# A nanobody against a gamma-glutamylcyclotransferase family protein

Let's begin with an isoleucine. It sits on a strand of our target, a gamma-glutamylcyclotransferase family protein from Thermodesulfobacteriota, and both CDR1 and CDR2 of our nanobody close in around it. Every structure and binding outcome here is computed rather than measured.

Here is the target: MKYYVFVYGTLRQGCSNHHLLKNARFLGRARTMEKYALYVDDFPYLYKEQPWSRIRGEVYEVDDDGFSRLDELENHPFWYQREKRAVILEGGVIMDVWVYFFPRAKGTLVNSGDYLASDLCCNR

And here is the starting nanobody: EVQLVESGGGLVQPGRSLTLSCAASGFIFSIEIMGWYRQAPGKQRELVAAINSKSTIYADSVKGRFTISRDNAKNSIYLQMNSLRPEDTALYYCAAIDSDGEDEYWGQGTQVTVSS

Predicted complex (target, then binder):
């Protein structure tokens, strides 16, 4: 089966876990339709109950094995919990995609909603 | 300053149809996206359908039964709901996102009740 996943943190291009998507099909950069709060601590934590900013990220198409590996990385459903949400791709296409949320605020709020704008993602 | 007004909700029997309408008014230079969300008692609000100039999307639970459409001249959207089921019972909200993507506008909702 095919799954469309919105990644907003360490899975993004240039980030530490992106290698887990090297065989996934990249659909483009995107932003969420609804506002959420992106926090960063040891990892990025997306808190859906606090509408703060539209979140910047990327959409990938993965198969069953790829989706299972993402669930393992995110320790779903015990740590992150995925739900479907709408995003807008660059170019204007709206898609319903899987998003990994965290059930509470954890860490420091990223005002822009863009993990790549935080210094924590780019500490190489 | 942007108002969204939903209408068309009501009580219907399973298997019947309803059409919801949502009109945007007030001061807005452009609305990039409009859509319908619903919230059943005790549940999180969920996307039903969304539309812009490039695409439409539907929640899996409504595909093939619901159709979203847009009248750009009136800044309005419609939701044709066919083959209604008891699980479609919810408060239906119209939503809009403007072109800069930072502002969201929500209506007050219109109730749809499908009696079992």
């Amino acid at each position: 089966m095919k799954y469309y996943v919105f990644v907003y943190g360490t899975l993004r291009q240039g980030c530490s876990n992106h290698h887990l998507l090297k065989n996934a099909r990249f659909l483009g950069r995107a932003r969420t339709m609804e506002k959420y709060a992106l926090y960063v601590d040891d990892f990025p934590y997306l808190y859906k109950e606090q509408p703060w900013s539209r979140i910047r990220g990327e959409v990938y198409e993965v198969d069953d094995d790829g989706f299972s590996r993402l669930d393992e990385l995110e320790n779903h459903p015990f740590w992150y919990q995925r739900e479907k949400r709408a995003v807008i791709l660059e170019g204007g296409v709206i898609m319903d995609v899987w998003v990994y949320f965290f059930p509470r605020a954890k860490g420091t709020l990223v005002n822009s909603g863009d993990y790549l704008a935080s210094d924590l993602c780019c500490n190489r | 300053e942007v108002q969204l007004v939903e209408s068309g909700g009501g009580l219907v029997q399973p298997g019947r149809s309803l059409t919801l309408s949502c009109a945007a008014s007030g001061f807005i230079f452009s609305i990039e996206i409009m859509g319908w969300y619903r919230q059943a008692p005790g549940k999180q609000r969920e996307l039903v359908a969304a539309i812009n100039s490039k695409s439409t999307i539907y929640a899996d639970s409504v595909k093939g039964r619901f159709t979203i459409s847009r009248d750009n001249a009136k800044n309005s959207i419609y939701l044709q709901m066919n083959s209604l089921r008891p699980e479609d019972t919810a408060l239906y909200y119209c939503a809009a996102i403007d072109s800069d993507g930072e502002d969201e506008y929500w209506g007050q909702g219109t109730q749809v009740t499908v009696s079992s």

Numbering runs sequentially along each chain, with no antibody scheme, and our isoleucine is target I94. Around it, target A86, I88, M95 and loop residue M33 offer a nonpolar surface. CDR3 meets the target's positively charged R31, K35, R54 and R56, while the framework reaches target loop residues E34 and E49. We compare each candidate with the parent sequence, meaning the best design so far.

## E102W

Binder E102, in CDR3, forms a salt bridge with target R56 and a backbone hydrogen bond to K35. With tryptophan there, the nanobody is predicted to associate about as readily as the parent sequence. The ring lies against target R31, R54 and I88, while binder E32 loses its salt bridge to R31. New packing may simply offset lost charge pairing, and we keep glutamate.

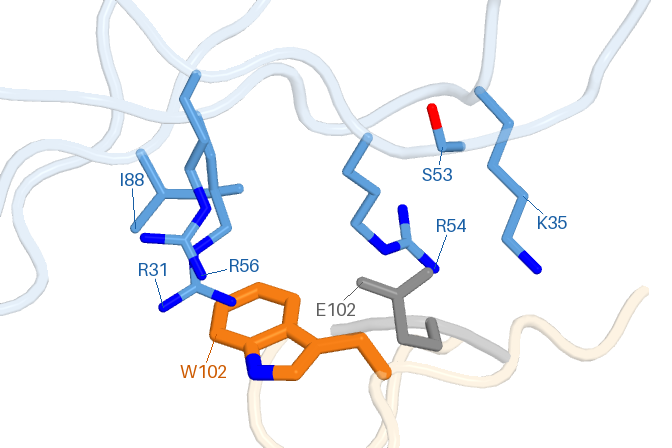
E102W near target R31, R54 and R56, with the old side chain gray, the new one orange and target residues blue. Throughout, dashed lines are the polar contacts of just the one model drawn; a bond that most other predictions lack is treated as absent in the text.

## E102W/E104T

Now pair that tryptophan with threonine at binder E104, a CDR3 residue that only grazes target K35. Predicted binding strength is lower than for the parent sequence. T104 hydrogen-bonds to target R54, and W102 covers R31 and R54. Since tryptophan alone is neutral, suspicion falls on E104T in this setting, perhaps because it removes another negative charge facing a positive surface.

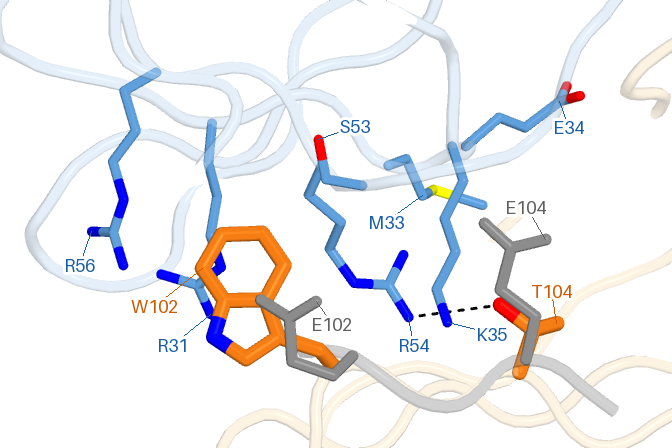
E102W/E104T near target R31, K35, R54 and R56.

## K54T

Over in CDR2, binder K54 rests against target loop residue G92. Relative to the parent sequence, K54T makes the nanobody a poorer predicted binder. Threonine hardly reaches target G92 and V93, so the likely cost is looser packing on this loop.

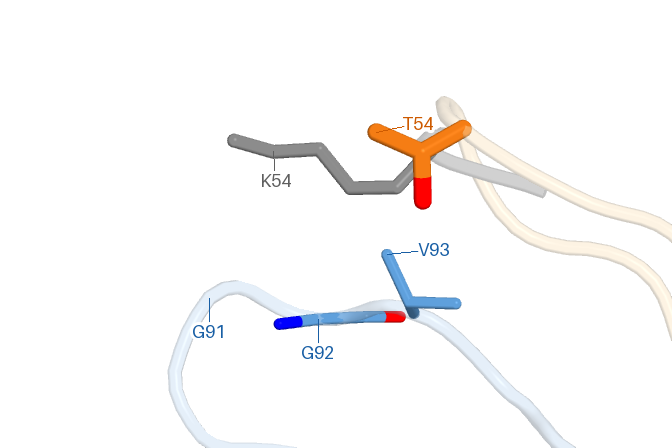
K54T beside target G91, G92 and V93.

## K54Q

What if glutamine takes the lysine's place against target G92? In the model, this variant behaves much like the parent sequence. Glutamine preserves the packing and hydrogen-bonds to the backbone of target G91, although binder E32 loses its salt bridge. The positive charge at this position appears dispensable, but lysine stays.

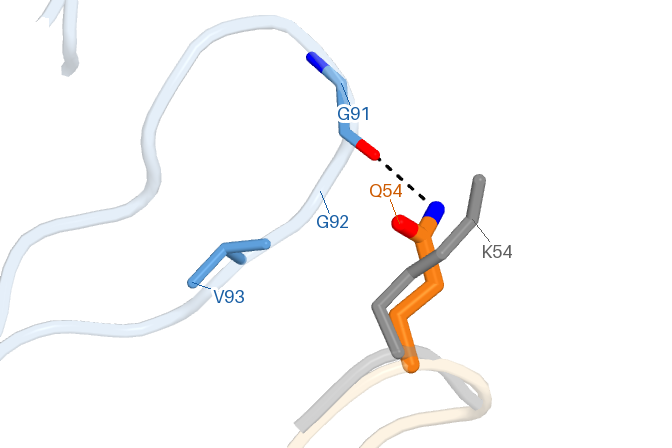
K54Q beside target G91, G92 and V93.

## I57Y

Binder I57, also in CDR2, lies on target strand residues A86, I94 and M95. Here is the call for I57Y: predicted binding is up. Tyrosine packs against target A86, I94 and D96, and hydrogen-bonds to D96. A ring tipped with a hydroxyl plausibly suits a nonpolar patch with an acidic edge. This candidate becomes the parent sequence.

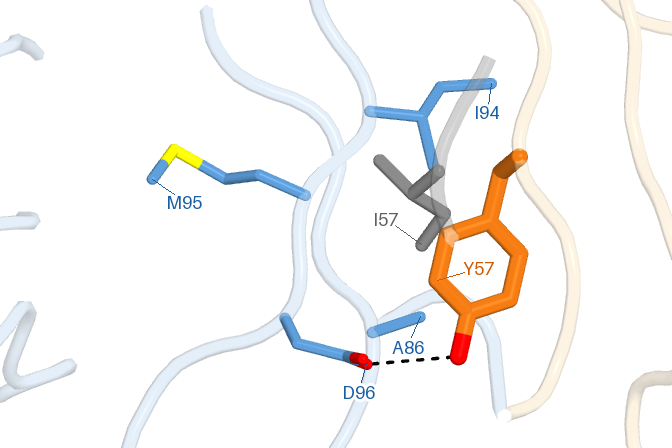
I57Y against target A86, I94, M95 and D96.

## A50F

Binder A50, in CDR2, only brushes target M33 and I94. Give it a phenyl ring, and the variant is expected to associate less readily than the parent sequence. F50 does reach target M33, but binder L47 and S55 lose hydrogen bonds to target E34 and G92, respectively. The added bulk may push its neighbours out of position.

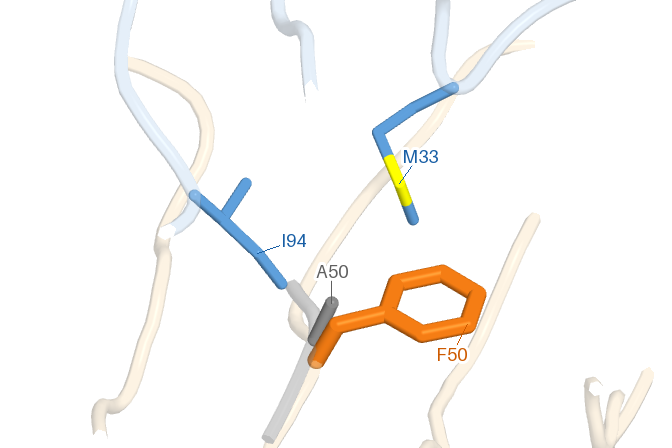
A50F near target M33 and I94.

## D100E

In CDR3, binder D100 uses its backbone to hydrogen-bond to target R31. With the longer glutamate, computed binding strength seems level with the parent sequence. E100 makes no lasting contact and binder G101 loses its backbone bonds, but binder E104 gains a salt bridge to target R54, which may compensate. We keep aspartate.

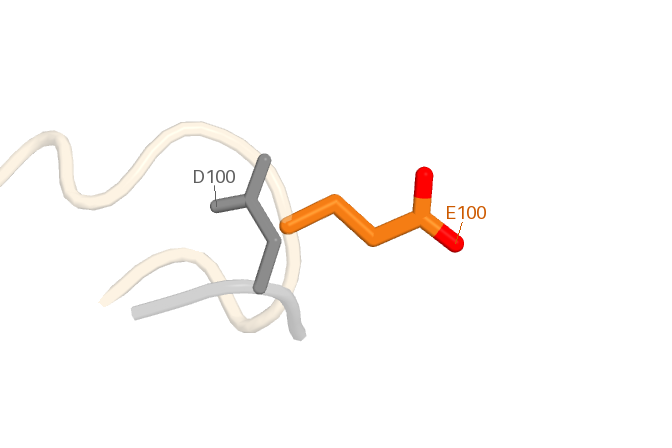
D100E, with no target residue close enough to be drawn.

## D100T/E104S

This candidate replaces two binder acids: D100, with its backbone bond to target R31, and E104, which in the current parent sequence pairs with target K35. Together the mutations make a poorer predicted binder. T100 keeps the backbone bond, whereas S104 has no stable partner. The lost salt bridge is a reasonable suspect, though neither mutation is tested alone.

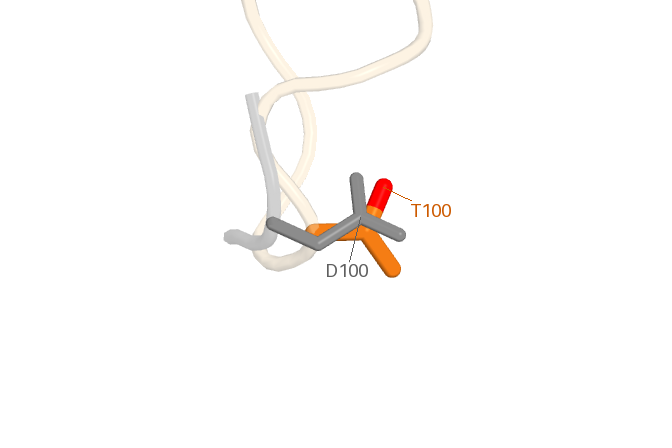
D100T, with the old binder laid onto the new pose and no target residue near enough to draw.

## G101Q

Binder G101, in CDR3, hydrogen-bonds to target R31 and R54 through its backbone. Variant G101Q behaves, in the model, as a binder equivalent to the parent sequence. Glutamine still bonds to both arginines and leans on R31, but binder I33 and D100 give up contacts. The exchange appears even, so glycine stays.

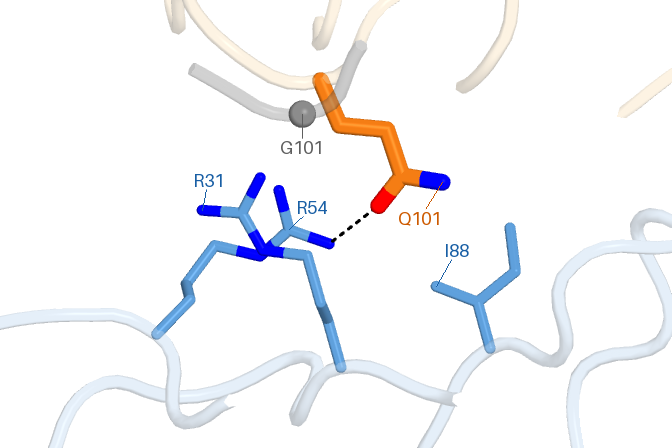
G101Q near target R31, R54 and I88.

## Y57E

Back to binder Y57, which covers target A86 and I94 and hydrogen-bonds to D96. The call for glutamate here: predicted binding is down. E57 touches target I94, M95 and D96, but loses A86 and brings its negative charge close to D96. Repulsion and the missing ring probably both contribute.

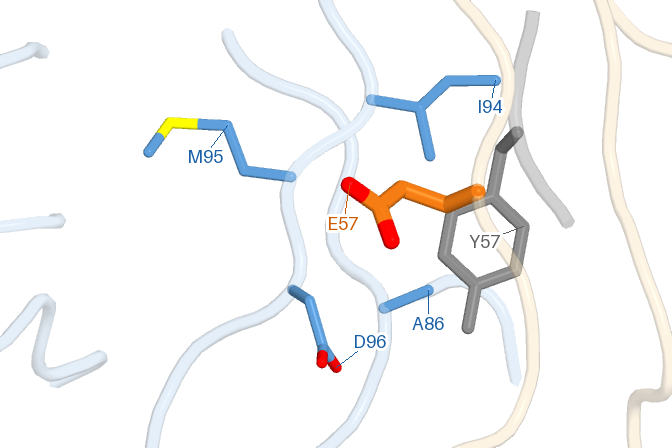
Y57E against target A86, I94, M95 and D96.

## G101Y

Now put tyrosine at binder G101, whose backbone holds target R31 and R54. This variant is predicted to associate about as readily as the parent sequence. The ring settles against target R31 and I88 and the bond to R54 survives, but framework residues Y37, Q44 and L47 lose contacts. Gains and losses seem to cancel, and we keep glycine.

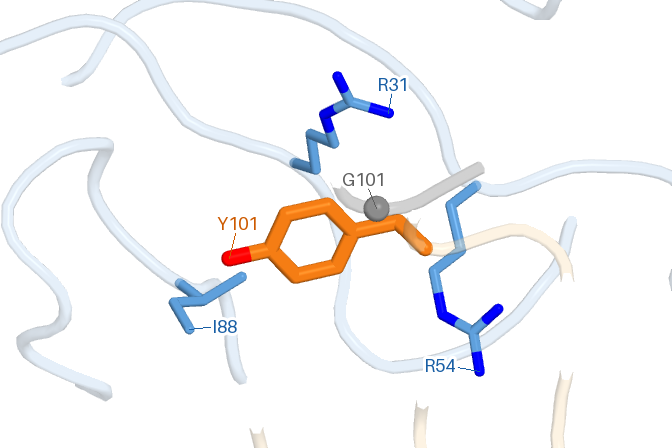
G101Y near target R31, R54 and I88.

## K54V/S55G

Two CDR2 neighbours change together: K54, which rests on target G92, and S55, which hydrogen-bonds to the target backbone at G92 and I94. Predicted binding strength is higher than for the parent sequence. Valine packs against both G92 and V93 of the target, while glycine makes no persistent contact.

Perhaps glycine's flexibility helps seat the nonpolar valine, outweighing the lost hydrogen bonds. We cannot divide the credit, and both mutations go forward.

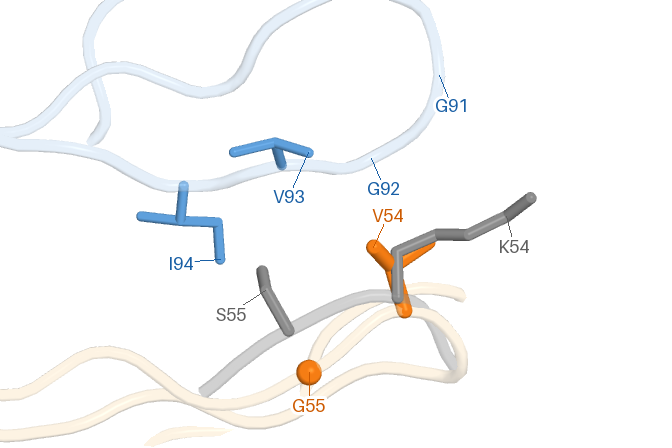
K54V/S55G beside target G91, G92, V93 and I94.

## Y57K

Binder Y57 now spans target A86, I94, M95 and D96, still hydrogen-bonding to the aspartate. Relative to the parent sequence, lysine here makes a far poorer predicted binder. It does form a salt bridge with target D96, yet it leaves A86, and framework contacts fall away. Apparently a complementary charge cannot replace the fit of the ring.

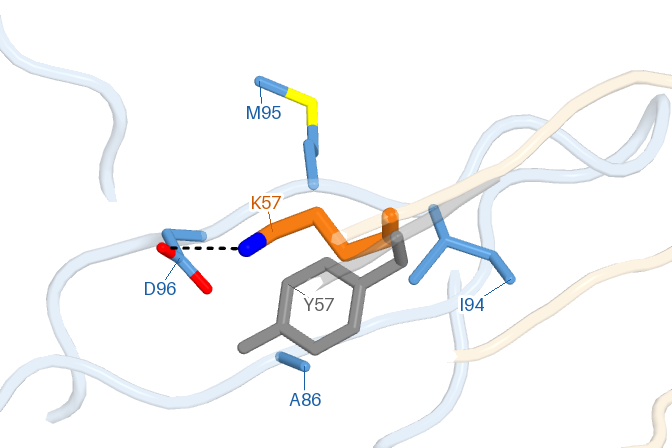
Y57K against target A86, I94, M95 and D96.

## Y57V/E102W

Here valine replaces binder Y57 on that same strand patch, and tryptophan replaces E102, which now only skims target R31. In the model, this variant behaves as a severely compromised binder beside the parent sequence. No reliable bound arrangement emerges, so we have no contacts to explain the drop or to apportion it between the mutations.

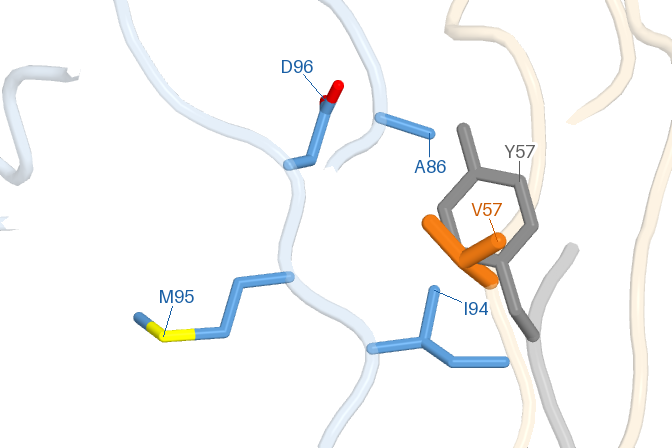
Y57V with target A86, I94, M95 and D96.

## Y57L/E104D

Next, leucine replaces binder Y57 over the target strands, and aspartate shortens E104, the partner of target K35. Our call for the pair: predicted binding is down. Leucine touches the same target residues as tyrosine but cannot hydrogen-bond to D96, while D104 pairs with target R54 instead of K35. Either change could account for the loss.

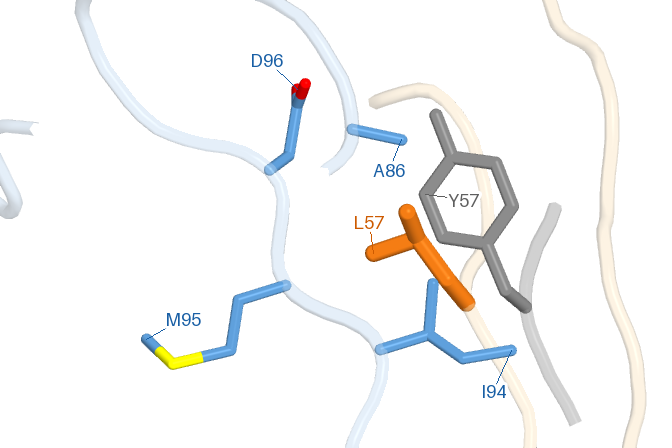
Y57L against target A86, I94, M95 and D96.

## Y57V/I97E

Valine again replaces the tyrosine bonded to target D96, this time with glutamate at CDR3 residue I97, which lies against target R54. The variant is expected to associate less readily than the parent sequence. E97 forms salt bridges with target R31 and R54, while V57 keeps the nonpolar patch but loses D96. The new charge pairs apparently fail to cover the losses, though the effect of I97E alone is unknown.

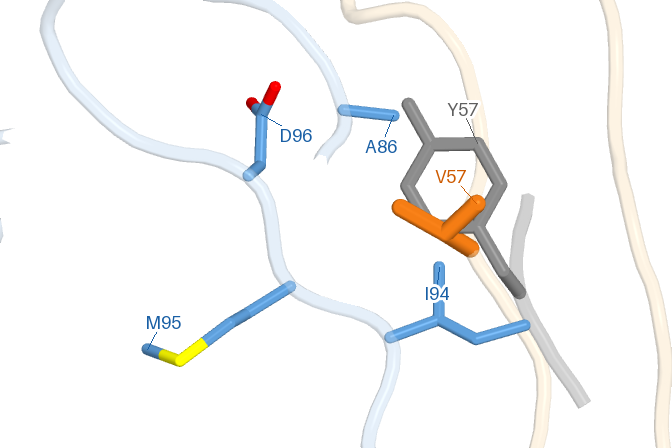
Y57V against target A86, I94, M95 and D96.

## N52S/Y58H

In CDR2, binder N52 hydrogen-bonds to the backbone of target G92, and Y58 has no regular target partner. With serine and histidine in their places, modelled binding strength seems level with the parent sequence. Serine keeps the bond and nestles against G92, while histidine stays uninvolved. Preserving that bond may be enough, and neither mutation goes forward.

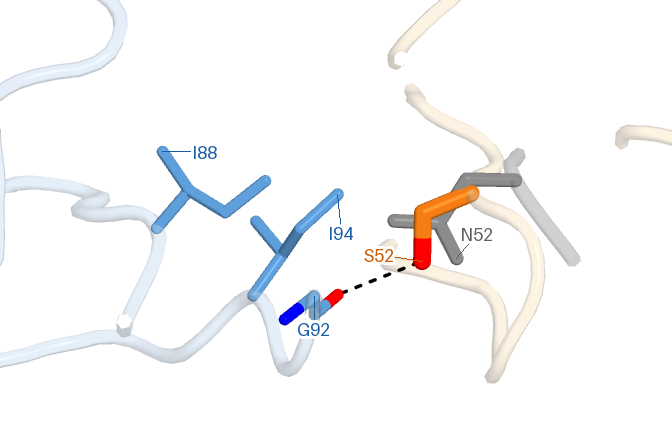
N52S near target I88, G92 and I94.

## I33T

In CDR1, binder I33 presses against target M33 and I88. Relative to the parent sequence, I33T makes the nanobody a better predicted binder, and we keep it. Threonine only brushes target M33, I88 and I94, while binder I97 gains packing against M33. A smaller residue may let CDR3 settle in, though threonine's own contacts do not explain the gain.

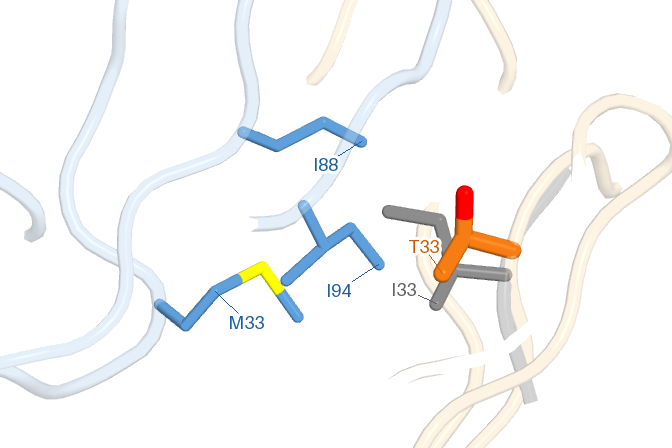
I33T near target M33, I88 and I94.

## I33T/K54V/S55G/I57Y

The best design overall carries these four mutations. Its predicted binding is far better than that of the starting nanobody, and its interface is modelled with confidence.

Here is its sequence: EVQLVESGGGLVQPGRSLTLSCAASGFIFSIETMGWYRQAPGKQRELVAAINSVGTYYADSVKGRFTISRDNAKNSIYLQMNSLRPEDTALYYCAAIDSDGEDEYWGQGTQVTVSS

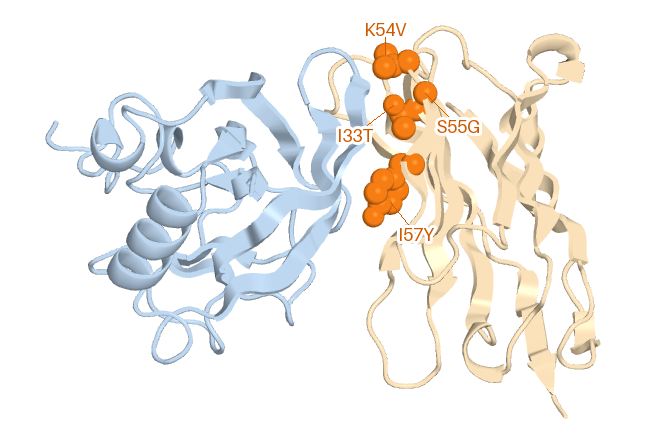
The whole final complex, with the target pale blue, the binder pale orange and side chains that differ from the start as orange spheres.

So what does this target want? Most clearly, the predictions favor tyrosine at binder position 57, covering target A86, I94 and M95 while hydrogen-bonding to D96. Along the target's G92 and V93, they favor valine at binder position 54 together with glycine at 55, and accept asparagine or serine as the hydrogen-bond donor at 52. At binder position 33 they prefer threonine to isoleucine, with nonpolar I97 covering target M33.

In CDR3, the favored design pairs acidic E102 and E104 with target R56 and K35, and offers the G101 backbone to target R31 and R54. Larger side chains at 101 bring no predicted gain. The framework contributes too, with Y37 and Q44 hydrogen-bonding to target M33 and E49, and L47 lying against M33 and E34.

The predictions argue against either charge at binder position 57, phenylalanine at 50 and threonine at 54. Candidates that swap Y57 for leucine or valine, or replace E104, also fare worse, although each carries a second mutation. Above all, they favor keeping the close fit over the target's strands, even when giving it up would add a salt bridge.